# Reading a nanobody interface on an ester cyclase

The target was an ester cyclase from Bacteroidota, or possibly one domain of it: MNTINKESFLREFMHEIWNEKNLEKIEKYIHNQYTIHLDPGDPWQGKTLSRSEFKNRLESGSFEPFPDIHFEITSAIEEEDYVAVTWILTGTNLGKIGEHPPTKRTINTTGITVYHFKDDLINGHTQIFDRKTVMKQLGFI

The starting binder was a nanobody of 115 residues: QLQLVESGGGLVQAGGSMRLSCAASRNTKYLIMGWHRQAPGKQRELVAKIIDKYTDYADSVKGRFTISRDNTKNTVYLQMNSLKVEDTAVYYCAAKTGREPYSYWGQGTQVTVSS

Predicted complex (target, then binder):
Amino acid sequence: MNTINKESFLREFMHEIWNEKNLEKIEKYIHNQYTIHLDPGDPWQGKTLSRSEFKNRLESGSFEPFPDIHFEITSAIEEEDYVAVTWILTGTNLGKIGEHPPTKRTINTTGITVYHFKDDLINGHTQIFDRKTVMKQLGFI
Amino acid sequence: QLQLVESGGGLVQAGGSMRLSCAASRNTKYLIMGWHRQAPGKQRELVAKIIDKYTDYADSVKGRFTISRDNTKNTVYLQMNSLKVEDTAVYYCAAKTGREPYSYWGQGTQVTVSS
């Protein structure tokens, strides 16, 4: 038996952290060990992050390049210690991506993330998203 | 939830300066923050916005107004120099997340510029 409604908890996390950028609340949602199990193209794939490393990944990987980044959850399925979500991601490229200067172009893409839970906190994910569409939208290909 | 409270408005003579402050209930570093104004009988207009380190201004205030932010105080500022009578308005601090319309608003502060 689950001790919390994990789907509701995950939706709150996506709203508060990803969309509202309320980073002071990371410890409410994120376990002290967060493993990125599968996420092709992510520099942190296969690594286990501390909370501070997770925050740094959000900042440098997402919020700095796309300060207006936004996730819309389109479906969610909870089972045992997992919540699988499909989503739409939007944002405007206003910061550097690696050595690429800001393009000021917008992105709109979709993906799926399976979030892993431990001790009623989010402790990792498995993710696939349409990275090729993002690359095209930014003019990199 | 985000709460925004403006301060610093009042009466100022043309050619003068004034600084408005917008106190936020939490850190706004990664939010789009804007100052809007509404003059009597006019529609509300965006005056200045800041996102991360990037700023943008309405043509009518470029070179005279500067938006800035102090993340350690959760405060956004609008420095208004070389004020003109047509700058008279209620000034609103506003915030948005993502590409949606501004959805968090302060109650406004009156700025009156006399000749």
């Amino acid at each position: 038996m689950n001790t919390i409604n994990k789907e509701s908890f995950l939706r709150e996390f996506m709203h508060e952290i990803w969309n509202e950028k309320n980073l002071e609340k990371i410890e409410k949602y994120i376990h002290n060990q967060y493993t990125i199990h599968l996420d092709p193209g992510d520099p942190w794939q296969g690594k286990t992050l501390s909370r501070s490393e997770f925050k740094n990944r959000l900042e440098s990987g997402s919020f700095e390049p796309f300060p207006d980044i936004h996730f819309e959850i389109t479906s969610a399925i909870e089972e045992e210690d997992y919540v699988a979500v499909t989503w739409i991601l939007t944002g405007t490229n206003l910061g550097k991506i690696g050595e690429h200067p800001p393009t000021k172009r917008t992105i709109n893409t979709t993906g799926i993330t399976v979030y892993h839970f431990k001790d009623d906190l989010i402790n990792g994910h498995t993710q696939i998203f349409d990275r090729k569409t993002v690359m095209k939208q930014l003019g990199f290909i | 939830q985000l709460q925004l409270v403006e301060s610093g408005g009042g009466l100022v003579q043309a050619g003068g300066s004034m600084r408005l402050s917008c106190a936020a209930s939490r850190n706004t570093k990664y939010l789009i923050m804007g100052w809007h104004r509404q003059a009597p009988g006019k529609q509300r207009e965006l005056v200045a916005k800041i996102i991360d380190k990037y700023t943008d201004y309405a043509d009518s205030v470029k070179g005279r107004f500067t938006i800035s932010r102090d993340n350690t105080k959760n405060t956004v500022y609008l420095q208004m120099n070389s004020l003109k009578v047509e700058d008279t308005a209620v000034y609103y601090c506003a915030a948005k997340t993502g590409r949606e319309p501004y959805s968090y608003w302060g109650q406004g502060t009156q700025v009156t510029v006399s000749s």

Numbering ran sequentially along each chain, without an antibody scheme. All the structures and binding outcomes here came from computation, and none was measured.

Let's begin with the site. On one side, target helices presented Asn19, Glu20, Glu59 and Phe63, with Lys21 and Asn22 in an adjoining loop. On the other lay the target's Pro67, Asp68, His70 and Leu94. Of the nanobody's binding loops, CDR1 stretched from the helices to Asp68, CDR2 covered Pro67 and Leu94, and CDR3 met Asn19 and Glu20. Each variant was built on the best design so far, which we'll call the parent.

## Where CDR3 and CDR1 approached the target

The first substitution was p.Arg99Leu, in CDR3, where the arginine had only grazed target Thr90, Thr92 and Thr106. With this variant, binding was expected to fall far below the parent's. No reliable placement of the binder emerged. Arginine can hydrogen-bond to threonine hydroxyls and leucine cannot, so a polar side chain may have suited this patch better.

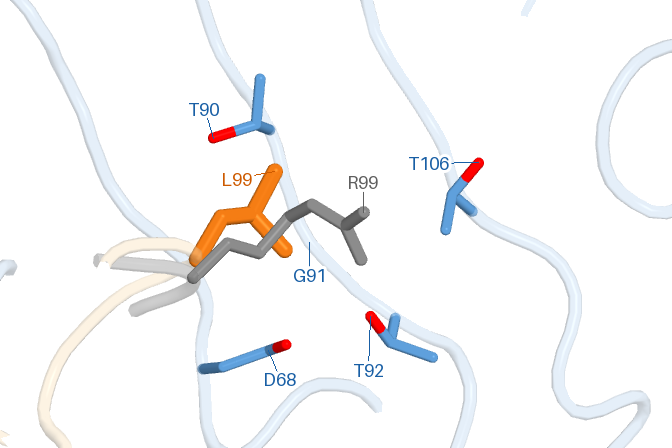
The p.Arg99Leu substitution, with the old side chain in gray, the new one in orange, and target residues including Thr90, Thr92 and Thr106 in blue. Here and below, any dashes link polar atoms that lie close in one sampled model; a bond that most other predictions lack is treated as absent in the text.

In CDR1, p.Leu31Asn replaced a leucine that brushed target Glu20 and Lys21. The prediction was that the target would find this nanobody a much looser partner, and the bound arrangement became uncertain. Asparagine is close to leucine in size but polar, so the position perhaps needed a nonpolar group beside the carbon stems of those charged residues.

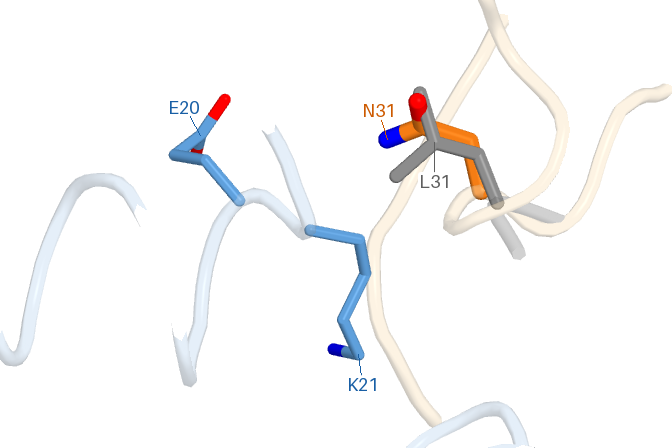
The p.Leu31Asn variant laid onto the parent's pose, beside target Glu20 and Lys21.

Next came p.Leu31Asn + p.Gly98Ile, pairing that change near target Glu20 and Lys21 with one at a CDR3 glycine that skimmed target Asp68 and His70. Applied together, they yielded a far looser predicted binder, with no dependable pose. Isoleucine evidently did not rescue the asparagine, although its own effect could not be separated out.

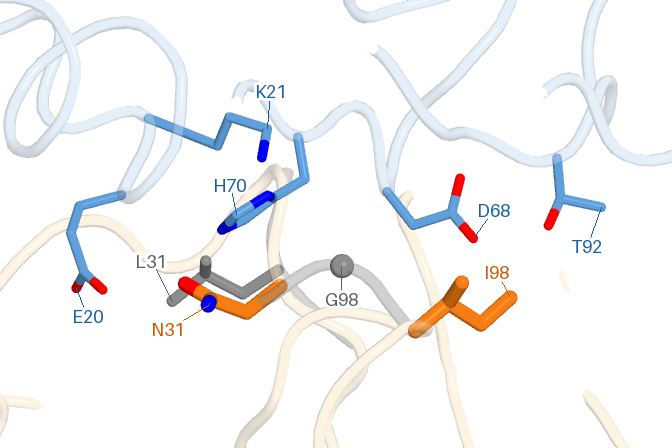
The p.Leu31Asn + p.Gly98Ile variant overlaid on the parent's pose, with target Glu20, Lys21, Asp68 and His70.

Still on the starting design, p.Ile32Pro replaced a CDR1 isoleucine that rested against target Asp68. Engineered into the parent, it tightened predicted binding and was carried forward. Proline rested against the same aspartate, so that contact did not explain the gain. Its ring restricts the backbone, and may have held the loop in a shape suited to the site.

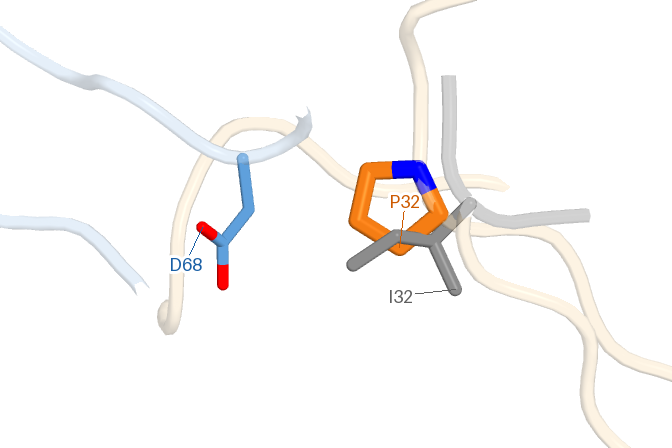
The p.Ile32Pro substitution beside target Asp68.

## Around target Glu20

In the new parent, binder Leu31 sat more closely against target Glu20 and Lys21, and p.Leu31Phe put an aromatic ring there. Relative to the parent, this variant was predicted to bind far worse, and its position on the target was unresolved. Taken with the asparagine result, this suggested that both leucine's nonpolar character and its shape mattered.

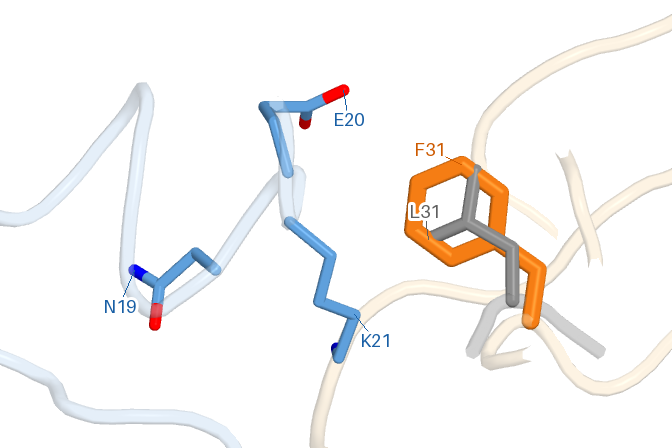
The p.Leu31Phe substitution with target Asn19, Glu20 and Lys21.

Over in CDR3, p.Thr97Ser removed a methyl group from a threonine nestled against target Asn19 and Glu20. Binding was expected to decrease relative to the parent. Serine hydrogen-bonded to Glu20 but gave up the packing, while binder Arg99 lost a hydrogen bond to target Thr92 and settled against Thr90. The new bond apparently did not repay what was lost.

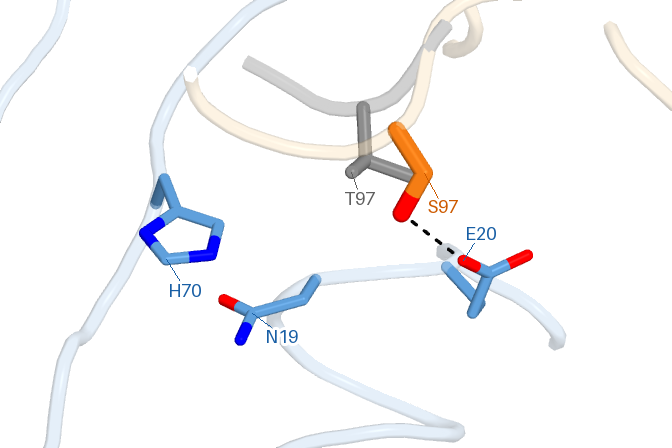
The p.Thr97Ser substitution with target Asn19, Glu20 and His70.

The pair p.Tyr30Phe + p.Leu31Asn altered neighbours in CDR1. The tyrosine had spanned target Lys21, Leu23, Glu59, Phe63 and Glu64, and the leucine had touched Glu20 and Lys21. In the model, the target found this a much looser partner, without a settled binding mode. Since p.Leu31Asn had been costly alone on the earlier parent, we could not blame the missing tyrosine hydroxyl.

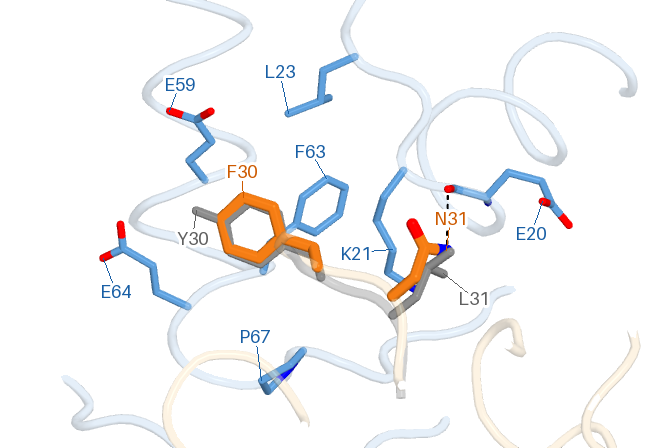
The p.Tyr30Phe + p.Leu31Asn substitutions among target residues including Glu20, Lys21, Glu59 and Phe63.

Then p.Thr97His put a ring in place of the threonine beside target Asn19 and Glu20. Applied to the parent, it yielded a far looser computed binder that could not be placed with confidence. With smaller serine and larger histidine both behind, threonine's compact, branched shape seemed a good match for the space.

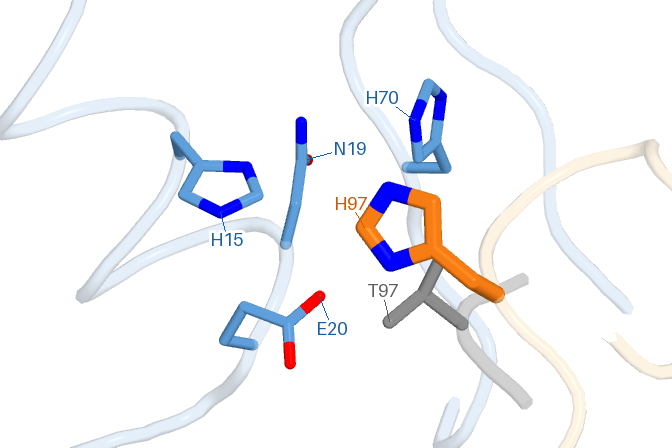
The p.Thr97His substitution with target His15, Asn19, Glu20 and His70.

Now consider p.Arg26Tyr, in CDR1. The arginine had formed a salt bridge with target Glu20, hydrogen-bonded to its backbone, and leaned on both Glu20 and Asn22. Built into the parent, the substitution tightened modelled binding, and it joined Pro32 in the new parent. Tyrosine kept the backbone bond and the packing, and binder Ile51 gained contact with target Asp68. The salt bridge thus appeared dispensable, perhaps because water competes well for surface charges and a stiffer side chain costs less to hold still.

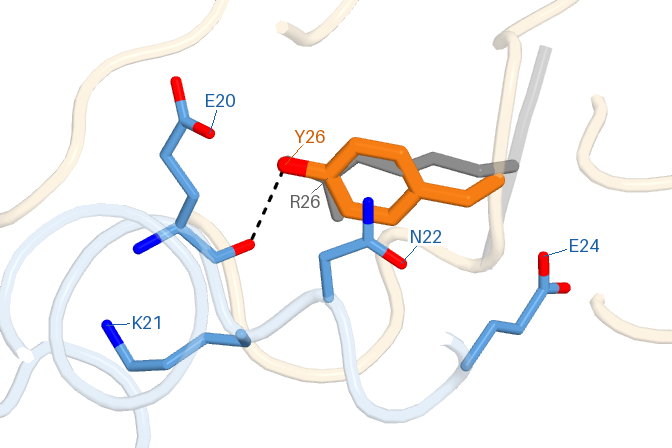
The p.Arg26Tyr substitution with target Glu20, Lys21, Asn22 and Glu24.

## CDR3 beside target His70

With p.Glu100Ser, a short, neutral side chain replaced a CDR3 glutamate that only just reached target His70. Compared with the parent, it was predicted to bind far worse, and no trustworthy complex emerged. So faint a contact did not explain so large a loss, though reach or loop shape may have played a part.

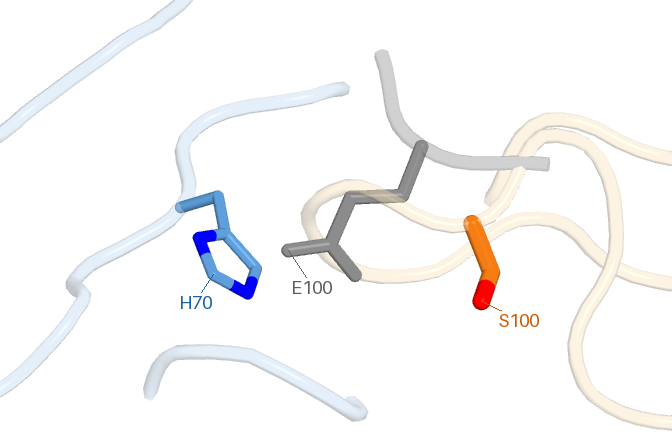
The p.Glu100Ser variant laid onto the parent's pose, beside target His70.

Nearby, p.Gly98Arg introduced a long, positive side chain where glycine had lightly touched target Asp68 and His70. Binding was expected to drop steeply from the parent's level. Arginine lay against His70 but formed no salt bridge with Asp68. Binder Tyr30 gained a hydrogen bond to target Glu59, and binder Pro32 met target Pro67. However, binder Leu31, Ile51 and Tyr54 lost their packing against target Glu20, Asp68 and Leu94, respectively. The added bulk probably shifted how the whole nanobody sat.

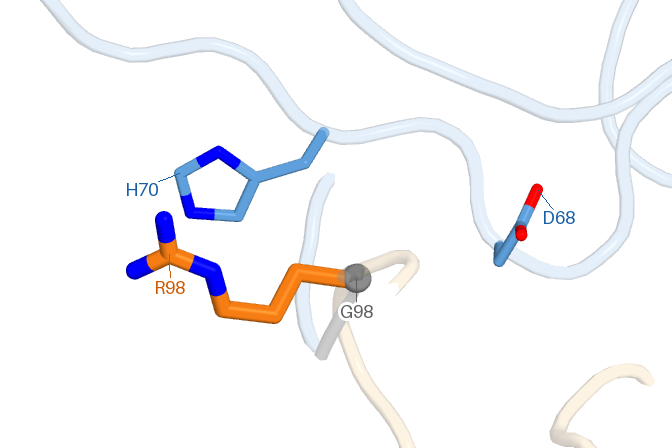
The p.Gly98Arg substitution with target Asp68 and His70.

## CDR1 along the target helices

Back in CDR1, p.Tyr30Asn replaced the ring lying across target Lys21, Glu59, Phe63 and Glu64. The target was predicted to find this variant a much looser partner, and the docking became uncertain. Asparagine can still make hydrogen bonds, but it presumably lacked the broad surface needed to bridge those separate stretches of the target.

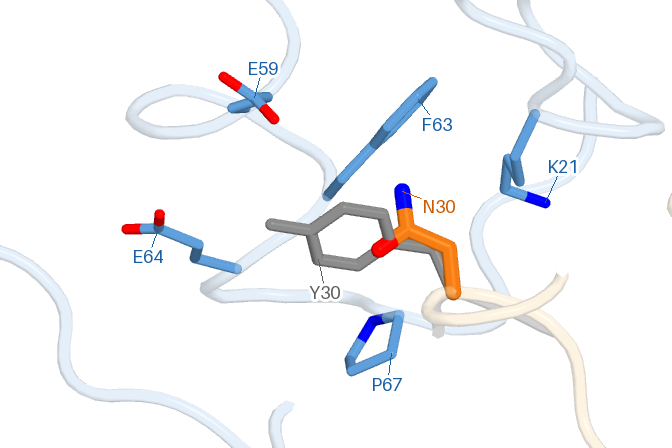
The p.Tyr30Asn variant overlaid on the parent's pose, with target Lys21, Glu59, Phe63 and Glu64.

The substitution p.Leu31Phe then returned on the parent carrying Tyr26, where leucine still lay against target Glu20 and Lys21. It again yielded a far looser predicted binder with no well-defined pose. The change at position 26 had apparently made the ring no easier to accommodate.

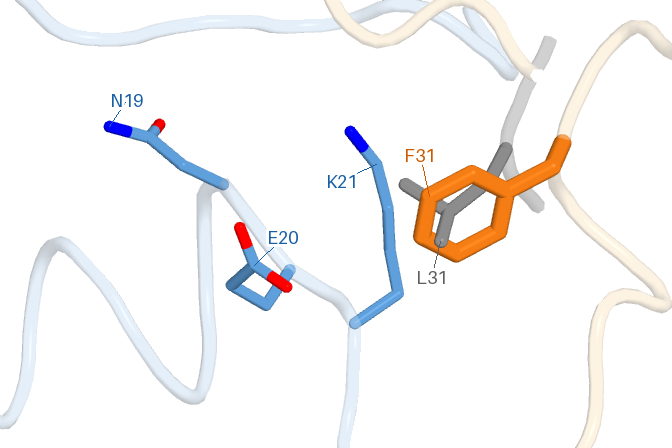
The p.Leu31Phe substitution in the Tyr26 parent, with target Asn19, Glu20 and Lys21.

## The target stretch from Pro67 to His70

The variant p.Asp52Ala + p.Glu100Tyr changed two loops. In CDR2 the aspartate had rested on target Pro67, and in CDR3 the glutamate had grazed target His70. Engineered into the parent, the pair tightened predicted binding, and both substitutions were kept. Alanine retained the Pro67 contact, tyrosine settled against His70, and binder Tyr30 gained a hydrogen bond to target Glu59. Removing negative charges may have eased repulsion from an acidic site, and an aromatic ring may have suited the histidine. Neither substitution was tried alone, so neither could take the credit.

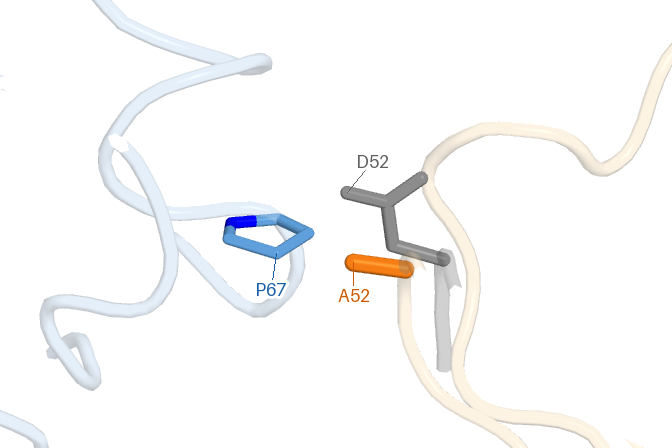
The p.Asp52Ala substitution of this pair, beside target Pro67.

Next door in CDR2, p.Ile51Arg replaced an isoleucine tucked against target Pro67, Asp68 and Leu94. Relative to the parent, the variant was computed to bind far worse, leaving no credible bound arrangement. Although the aspartate offered an opposite charge, the proline and leucine probably made this spot too hydrophobic for arginine.

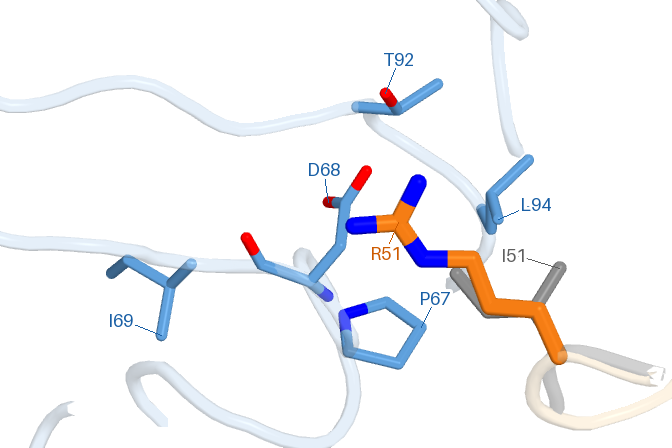
The p.Ile51Arg variant laid onto the parent's pose, near target residues including Pro67, Asp68 and Leu94.

At the base of CDR3, p.Lys96Arg changed a lysine that had no consistent contact with the target. Binding was expected to stay about level, and the parent was retained. Arginine brushed target Asp68, and binder Pro32 regained a contact with Asp68 that had lapsed, while binder Tyr100 lost its packing against target His70. Those small shifts may have cancelled out.

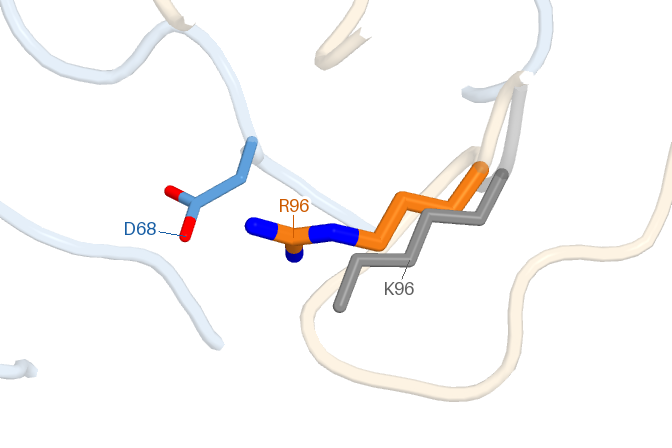
The p.Lys96Arg substitution beside target Asp68.

## CDR1 at target Glu20 and Asn22

With p.Tyr26His, a smaller ring replaced the tyrosine that hydrogen-bonded to the backbone of target Glu20 and leaned on Asn22. Introduced into the parent, it loosened predicted binding and was dropped. Histidine kept both interactions, and binder Pro32 picked up target Asp68, so the contacts did not account for the decline. Tyrosine's greater reach and surface may have given a better fit.

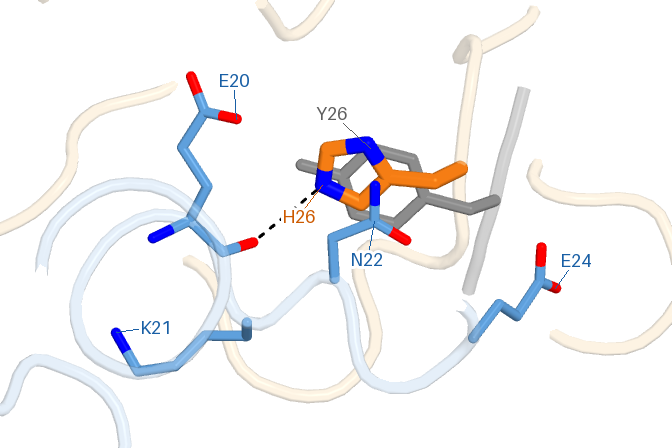
The p.Tyr26His substitution with target Glu20, Lys21, Asn22 and Glu24.

## The interface as a whole

The best design carried p.Arg26Tyr + p.Ile32Pro + p.Asp52Ala + p.Glu100Tyr. It was predicted to bind far better than the starting nanobody, although confidence in its modelled interface was only moderate.

Its sequence was: QLQLVESGGGLVQAGGSMRLSCAASYNTKYLPMGWHRQAPGKQRELVAKIIAKYTDYADSVKGRFTISRDNTKNTVYLQMNSLKVEDTAVYYCAAKTGRYPYSYWGQGTQVTVSS

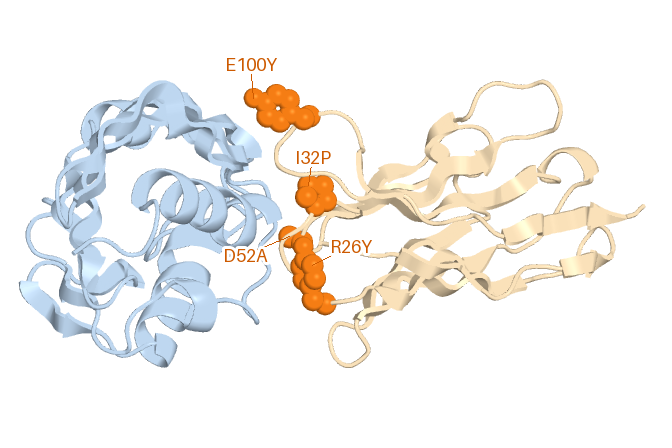
The final complex, with the target in pale blue, the binder in pale orange, and side chains that differ from the start as orange spheres.

So what did this target want from a binder? In CDR1, the predictions favored tyrosine at 26, reaching the backbone of target Glu20, and a broad ring at 30, spanning target Lys21 and Phe63. They also favored leucine at 31 and proline at 32. In CDR2, they favored hydrophobic Ile51 against target Pro67 and Leu94, and in CDR3, compact Thr97, tiny Gly98 and polar Arg99. Ala52 and Tyr100 were preferred as a pair over the original acidic residues. Binder Tyr54 touched target Leu94 and Lys104, and binder Tyr104 hydrogen-bonded to target Glu20, but neither tyrosine was varied.

The predictions argued against small polar residues at binder positions 30, 31 and 100, against rings at 31 and 97, and against arginine at 51 or 98, even with an aspartate nearby. Across this acidic site, they favored side chains that fitted the local shape over those that simply offered an opposite charge.